# Editing a minibinder against TIM50

The target is the FCP1 homology domain of mitochondrial import inner membrane translocase subunit TIM50, from Caenorhabditis briggsae.

Target sequence: YLQPKYTIVIELKNILVHPEWTYKTGYRFLKRPALDYFLDVIGYPNFEVVIYSSESMMTAAPVVDSFDQKQRIMYKLFRDCTKYMNGHHVKDLSKLNRDLSKVIYIDFDAKSGQLNPENMLRVPEWRGNMDDTSLVDLAELLKTI

Starting binder: LSKELSGRIIRTPRQLVDLIREEAREGDAILALKNLKRWIAESIRRGKAKNFNETLRQLVKEF

The two are predicted to dock like this:
């Protein structure tokens, strides 16, 4: 195993998955279109991929395990790894023990990334639209880095 | 659209892509990300793209 040069840190909810409830299926998470393709493109050996979510481990860990059976995600960090600041579960990238000049954090919520604003690539929130193609474009962008 | 990024005048999406690739090869993902974010914000401000997704699609065409 070789350490990829760059680390991609990604929020889970409303970036990769979206919660839904129906009486047919109950409570579950929709997978964003092209999620599997996205992980294939950016996963090892291209990047070190880290999930860093404001969701609790109990809620989110099973969801990640279900869509990442190929294990393209290197590490998973959840709410207990965030700092609670002014009503927000804030990511602290200094806790990754990585060269931060080589870390990109992807989220829609600027407050979640406020401790490391220069590392953040802020993207639009995904709210479950299945016609969305943004992960394909995002994968192409990340490949150029 | 034109903007000074990293001491260069960047006029086209292709020129931005080339700058980003060069900076990423030098191991400076933060600088590449900064320049990308400035281009996206300026493209939206000037009305060349209506949002992040449209700007990204325009850039991806140059890859």
């Amino acid at each position: 195993y070789l350490q990829p040069k760059y680390t991609i840190v990604i929020e889970l909810k409303n970036i990769l998955v979206h919660p839904e409830w129906t009486y047919k299926t109950g409570y579950r998470f929709l997978k964003r279109p092209a999620l599997d393709y996205f992980l294939d493109v950016i996963g090892y050996p291209n990047f070190e991929v880290v999930i860093y979510s404001s969701e609790s481990m109990m809620t989110a860990a099973p969801v990640v395990d279900s869509f990442d059976q190929k294990q393209r995600i290197m590490y998973k960090l959840f709410r207990d790894c965030t700092k609670y600041m002014n009503g927000h579960h804030v990511k602290d990238l200094s806790k990754l023990n990585r060269d931060l000049s080589k870390v990109i954090y992807i989220d829609f919520d600027a407050k979640s990334g406020q401790l490391n604003p220069e590392n953040m690539l802020r993207v639009p929130e995904w709210r479950g639209n299945m016609d969305d193609t943004s992960l394909v474009d995002l994968a192409e962008l990340l490949k150029t880095i | 659209l034109s903007k000074e990024l990293s001491g260069r005048i960047i006029r086209t999406p292709r020129q931005l892509v080339d700058l980003i690739r060069e900076e990423a090869r030098e191991g400076d993902a933060i600088l590449a990300l900064k320049n990308l974010k400035r281009w996206i914000a300026e493209s939206i401000r000037r009305g060349k793209a209506k949002n992040f997704n449209e700007t990204l699609r325009q850039l991806v065409k140059e890859f």

Every structure and binding change here is computed rather than measured, and reflects how a structure prediction model rates each variant's interface.

## Helix 3 and the binder's tail

Step 1. In the starting design, our first reference, Leu56 on helix 3 rests against target Asp137 and Leu141. What does p.Leu56Phe do?

Result: Computed binding goes down, and the reference stays. The model cannot place this variant reliably, so there are no new contacts to read. A rigid aromatic ring may be too bulky for the space leucine occupies.

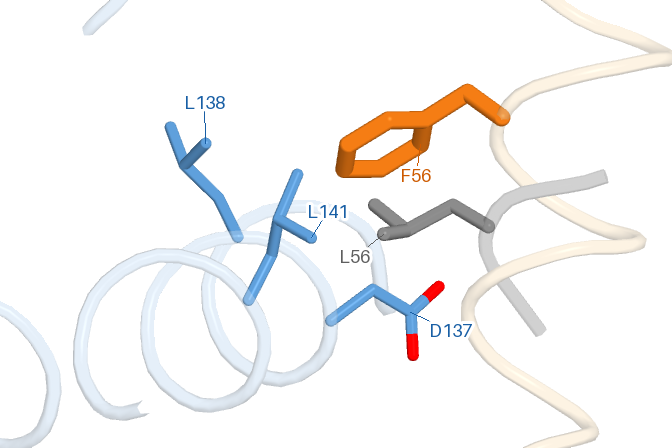
The p.Leu56Phe edit, with the old side chain in gray, the new one in orange, and target Asp137, Leu138 and Leu141 in blue. Each close-up shows one of several predicted models, with close polar atoms joined by dashes; a bond that most other predictions lack is treated as absent in the text.

Step 2. Binder Asp28, in a loop, grazes target Tyr6 and Ser101, while Phe63 at the binder's tail lies against target Glu140, Leu141 and Thr144. How do p.Asp28Met and p.Phe63Gln fare together?

Result: Predicted binding is weaker, and both edits are dropped. No dependable bound arrangement emerges. Removing the loop's charge or making the tail polar could each be responsible.

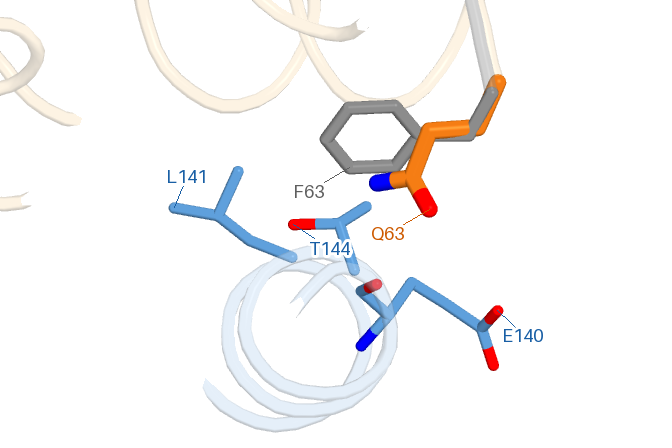
The p.Phe63Gln edit beside target Glu140, Leu141 and Thr144.

Step 3. Back at binder Leu56, which touches target Asp137 and Leu141, what happens with p.Leu56Ile?

Result: Predicted affinity is higher, and this variant becomes the reference. Ile56 meets the same target residues, so the contacts alone do not explain the gain. Isoleucine is the same size as leucine but branches closer to the backbone, a shape that may fit this surface more snugly.

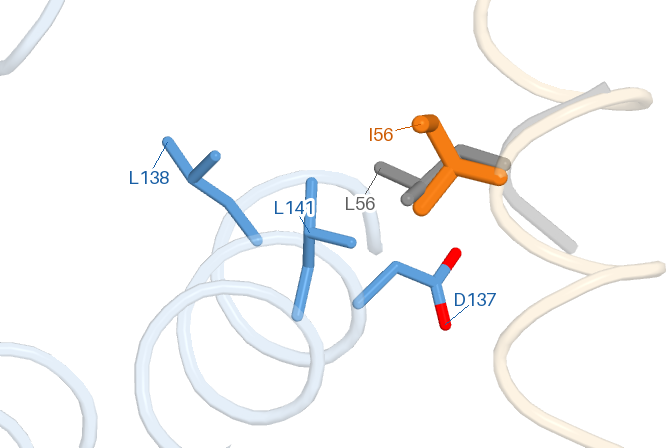
The p.Leu56Ile edit with target Asp137, Leu138 and Leu141.

Step 4. The ring of binder Phe63 spans target Glu140, Leu141 and Thr144. What follows from p.Phe63Val?

Result: Computed binding goes up sharply, and Val63 joins the reference. The valine touches only target Thr144, so a broader reach is not always an advantage. A compact nonpolar group may sit comfortably against this target helix where the large ring fits awkwardly.

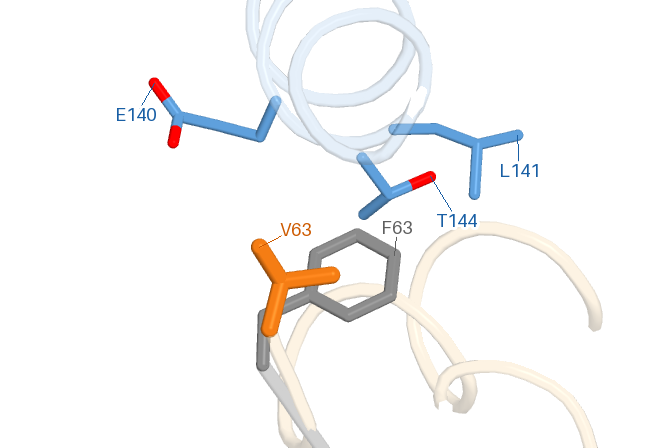
The p.Phe63Val edit near target Glu140, Leu141 and Thr144.

## The start of helix 2 and the interface rim

Step 5. Ile30 on binder helix 2 contacts target Ser101, Glu118 and Asn119, and Leu59 on helix 3 leans on target Leu141. What is the effect of p.Ile30Val with p.Leu59Ile?

Result: The pair is favored by the calculation and carried forward. Val30 still touches target Ser101 and Glu118 and forms a backbone-to-backbone hydrogen bond with Ser101, while Ile59 only skims Leu141. The backbone of binder Gly27 also gains a hydrogen bond to target Tyr6. A shorter side chain at position 30 may let the chains settle closer, though neither edit can be credited alone.

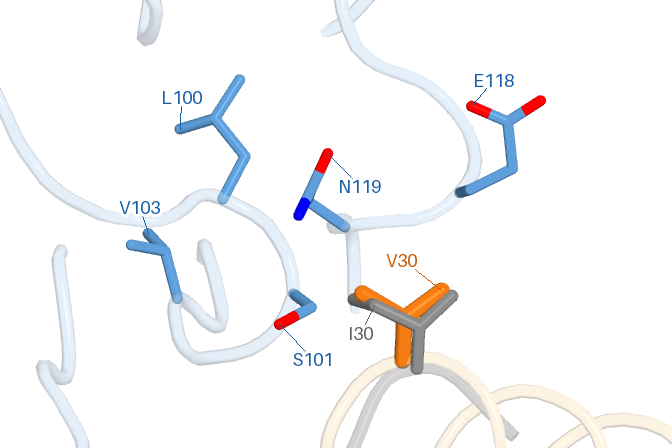
The p.Ile30Val edit among target Ser101, Glu118 and Asn119.

Step 6. Binder Val30 now combines that backbone bond with packing against target Ser101 and Glu118. How does p.Val30Ser compare?

Result: Predicted affinity is lower, so valine stays. Ser30 keeps the backbone bond but loses the packing, and binder Val60 loses contact with target Asp137. The position seems to need some nonpolar bulk, which small, polar serine cannot supply.

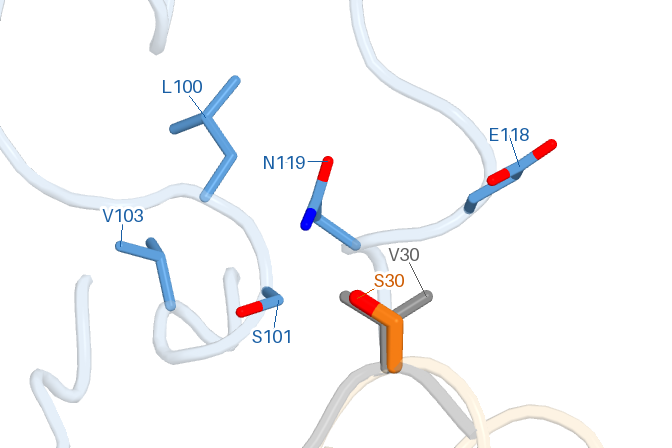
The p.Val30Ser edit among target Ser101, Glu118 and Asn119.

Step 7. Glu26 on binder helix 1 brushes target Lys5, and Arg57 on helix 3 just reaches target Asp137. What comes of removing both charges with p.Glu26Gln and p.Arg57Ser?

Result: Computed binding is essentially unchanged, and the reference is kept. Gln26 and Ser57 make the same marginal contacts. Although each original residue lies near an opposite charge, neither pairing appears to contribute much, perhaps because water screens charges at the rim.

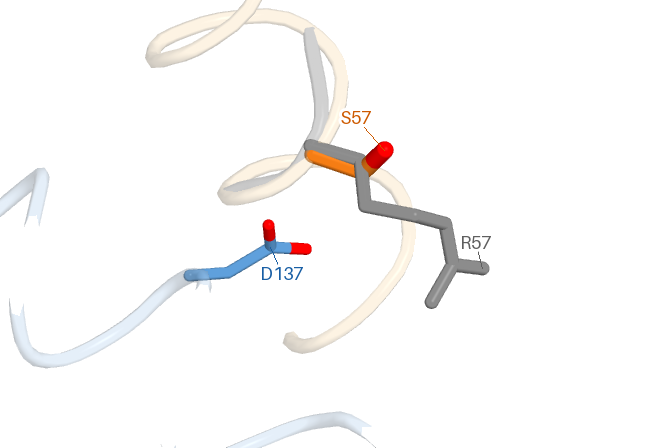
The p.Arg57Ser edit with target Asp137.

## Around target Asp137 and Lys5

Step 8. On binder helix 3, Asn53 lightly touches target Pro124 and Ser134, while Ile56 sits against target Asp137 and Leu141. What do p.Asn53Ile and p.Ile56Tyr bring?

Result: Predicted binding is much weaker, with no trustworthy placement of the binder, and neither edit is kept. Together with step 1, this suggests that position 56 has little room for an aromatic ring, although the edit at 53 may share the blame.

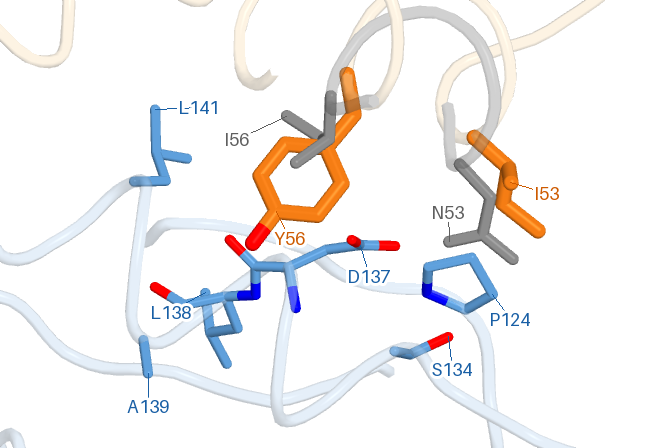
The p.Ile56Tyr and p.Asn53Ile edits with target Pro124, Ser134, Asp137 and Leu141.

Step 9. Val60, a turn further along binder helix 3, nestles among target Asp137, Glu140 and Leu141. What does p.Val60His change?

Result: Computed binding goes down steeply, and Val60 remains. His60 hydrogen-bonds to target Asp137 and touches Glu140, but no longer meets Leu141. Binder Asn53 gains a hydrogen bond to target Ser134 and binder Arg57 a salt bridge to Asp137, while binder Leu33 loses contact with target Met120. The new polar links apparently cannot replace close nonpolar packing, possibly because polar groups must give up their bonds to water to form them.

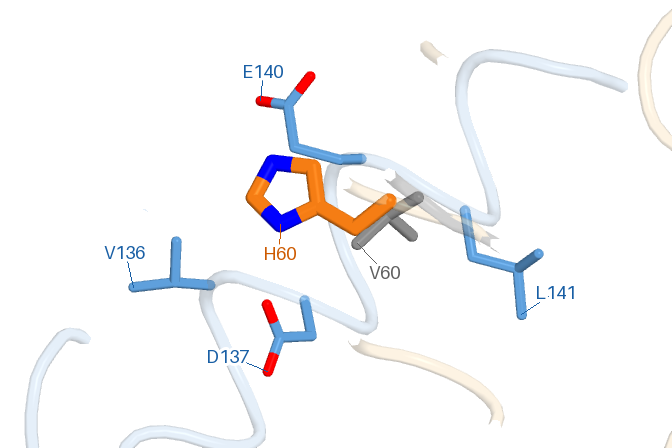
The p.Val60His edit facing target Asp137, Glu140 and Leu141.

Step 10. Binder Glu26 has only a glancing contact with target Lys5. What does p.Glu26Gln do by itself?

Result: Predicted affinity holds about level, and the reference keeps Glu26. Glutamine grazes Lys5 just as glutamate does. This also implies that p.Arg57Ser is close to neutral in step 7, with no large opposing effects cancelling out.

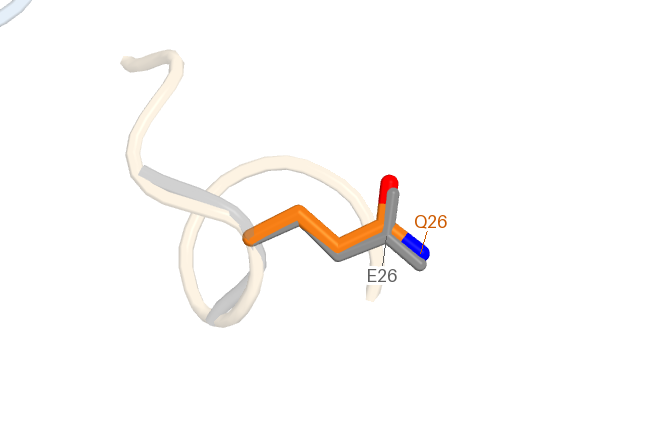
The p.Glu26Gln edit, with no target residue close enough to be drawn.

## Target Pro117 to Pro124, and the neighboring helix

Step 11. Lys37 on binder helix 2 hydrogen-bonds to the backbone of target Pro117 and Met120. Phe52 on helix 3 covers target Leu121, Val123 and Pro124. How does the design respond to p.Lys37Phe and p.Phe52Asn?

Result: The combination is strongly disfavored by the calculation and set aside. The model finds no convincing way to seat the binder. Phenylalanine's side chain cannot donate lysine's hydrogen bonds, and asparagine is a poor match for a nonpolar patch, so either edit or both could be costly.

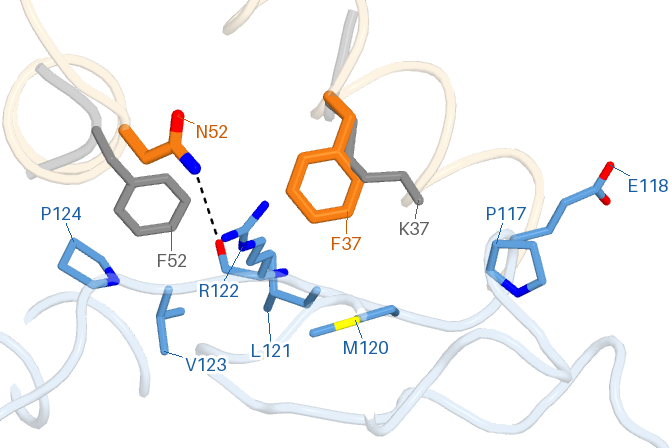
The p.Lys37Phe and p.Phe52Asn edits along target Pro117, Met120, Leu121, Val123 and Pro124.

Step 12. At the binder's tail, Val63 rests on target Thr144. What about p.Val63Asn?

Result: Predicted affinity is far lower, and valine is retained. Asn63 makes no lasting contact with the target. Binder Val17 now touches Thr144, and the backbone of binder Asp28 loses its hydrogen bond to target Tyr6. Since asparagine is close to valine in size, polarity is a likely problem, in keeping with the glutamine variant in step 2.

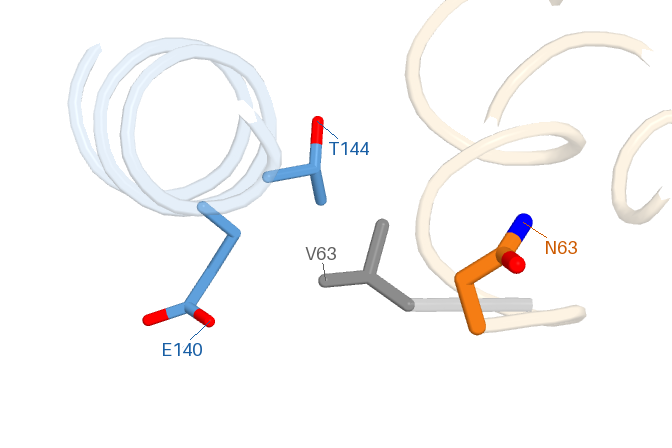
The p.Val63Asn edit near target Glu140 and Thr144.

Step 13. Binder Phe52 lies across target Leu121, Val123 and Pro124, and binder Val60 meets target Asp137, Glu140 and Leu141. Where do p.Phe52Val and p.Val60Arg lead?

Result: Computed binding goes down a long way, leaving the reference as it is. Val52 reaches only Val123. Arg60 forms a salt bridge with Asp137 and still touches Glu140, but gives up Leu141. Among other shifts, binder Val63 loses target Thr144. Both edits shed nonpolar contact, a plausible cause that echoes step 9, but their shares cannot be separated.

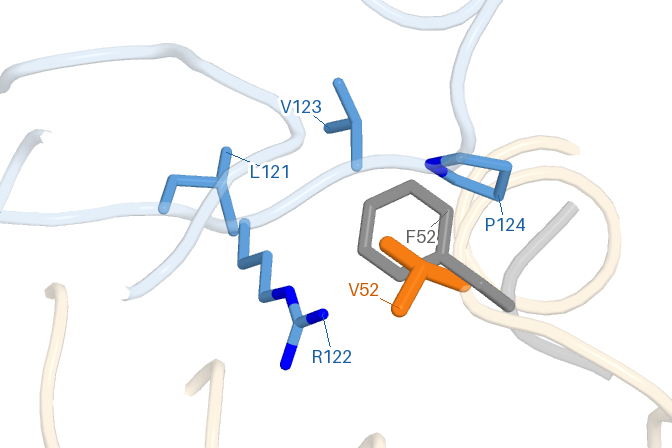
The p.Phe52Val edit over target Leu121, Arg122, Val123 and Pro124.

Step 14. Binder Lys37 bonds to the backbone of target Pro117 and Met120, while binder Arg57 makes faint contact with target Asp137. What happens with p.Lys37Met and p.Arg57Ser?

Result: Predicted binding is far weaker, and the pair is discarded. Met37 lies against target Leu121 and Arg122 without lysine's hydrogen bonds, and Ser57 hydrogen-bonds to Asp137. Binder Asp28 also loses its bond to target Tyr6, and binder Ile56 its packing against target Leu141. Because p.Arg57Ser looks harmless in steps 7 and 10, the probable cause is p.Lys37Met. Methionine has a similar reach to lysine but no charged amino group to offer the backbone carbonyls.

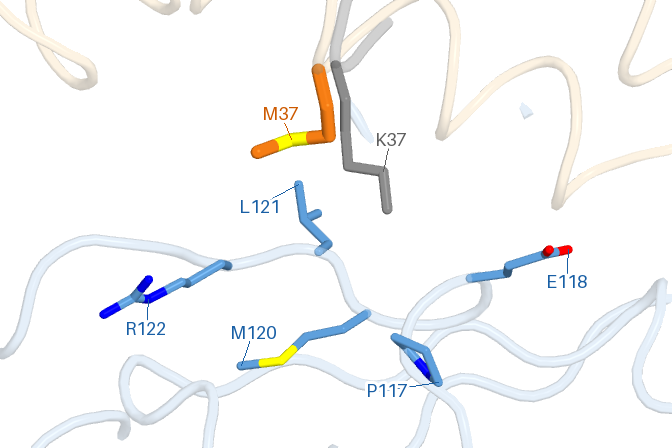
The p.Lys37Met edit beside target Pro117, Met120, Leu121 and Arg122.

## Helix 1 and the loop beside target Tyr6

Step 15. Neither Lys3, in the binder's first strand, nor Glu23, on helix 1, has a consistent contact with the target. What do p.Lys3Val and p.Glu23Ala do?

Result: Predicted binding is stronger, and both edits enter the reference. Val3 still has no stable target contact, and Ala23 merely brushes target Tyr6. Binder Val17 gains packing against target Thr144, as does binder Ala24 against Tyr6. Meanwhile, binder Val30 loses its backbone bond to target Ser101, and binder Leu33 and Val63 lose target Met120 and Thr144, respectively. These exchanges do not clearly explain the gain. Valine suits strands and alanine suits helices, so either edit might act by steadying the binder's fold.

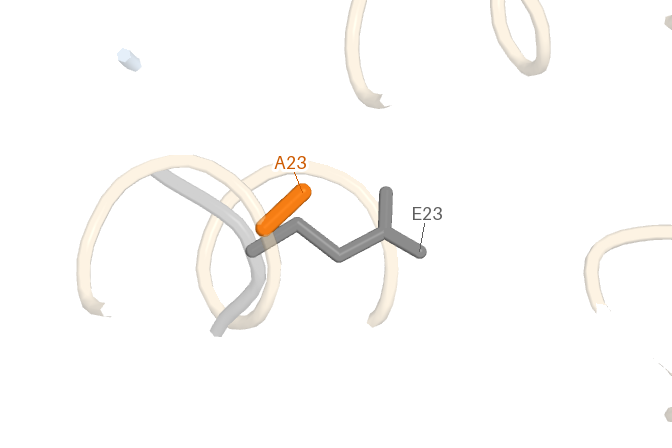
The p.Glu23Ala edit, with no target residue near enough to appear.

Step 16. In the binder's loop, the backbone of Gly27 hydrogen-bonds to target Tyr6 and Lys102. On helix 2, Leu36 contacts target Leu141. How do p.Gly27Val and p.Leu36Ile fare?

Result: This variant is heavily disfavored by the calculation, and the reference stands. Val27 presses against target Lys5, Tyr6 and Lys102 without the hydrogen bonds, and Ile36 meets target Ile145 instead of Leu141. Binder Val17 and Ala24 lose their recently gained packing, and binder Arg25 loses its backbone bond to target Lys5. Glycine may permit a loop shape that valine resists, though the edit at 36 could also shift the fit.

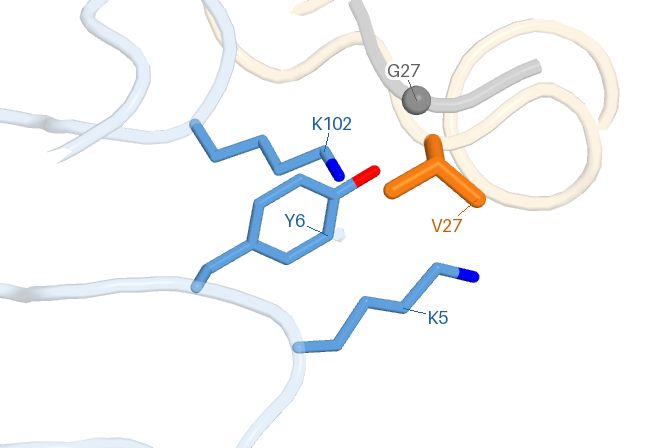
The p.Gly27Val edit next to target Lys5, Tyr6 and Lys102.

## The whole interface

The best design overall comes from step 15, with predicted binding far stronger than that of the start. It carries p.Lys3Val, p.Glu23Ala, p.Ile30Val, p.Leu56Ile, p.Leu59Ile and p.Phe63Val.

Final binder: LSVELSGRIIRTPRQLVDLIREAAREGDAVLALKNLKRWIAESIRRGKAKNFNETIRQIVKEV

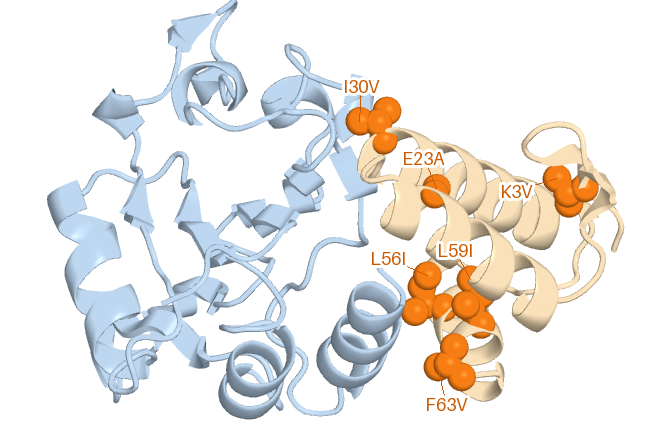
The final complex, with the target in pale blue, the binder in pale orange, and side chains that differ from the start as orange spheres.

Along the target helix bearing Asp137, Leu141 and Thr144, the predictions favor compact, branched, nonpolar binder residues: Ile56, Val60 and Val63. Valine at 63 brings a large computed gain, even though its contact with Thr144 does not persist in the final model. Variants with aromatic rings at 56, polar residues at 63, or histidine or arginine at 60 are disfavored, even when they add a salt bridge.

Around target Pro117 to Pro124, the favored designs keep binder Phe52 and Leu33 on nonpolar surface, and Lys37 as a hydrogen bond donor to the target backbone. The evidence for Phe52 comes only from paired edits, and Leu33 is never varied. Nearby, binder position 30 does better in the calculation with valine than with serine.

Beside target Lys5, Tyr6 and Lys102, the modelled interface relies largely on the binder's backbone, and the predictions favor keeping Gly27 in that loop, along with Leu36 on helix 2. The charges at binder positions 26 and 57 seem dispensable. Across the site, the predictions argue against trading snug nonpolar packing for new polar contacts, or giving up the hydrogen bonds of Lys37 and Gly27 for more nonpolar bulk.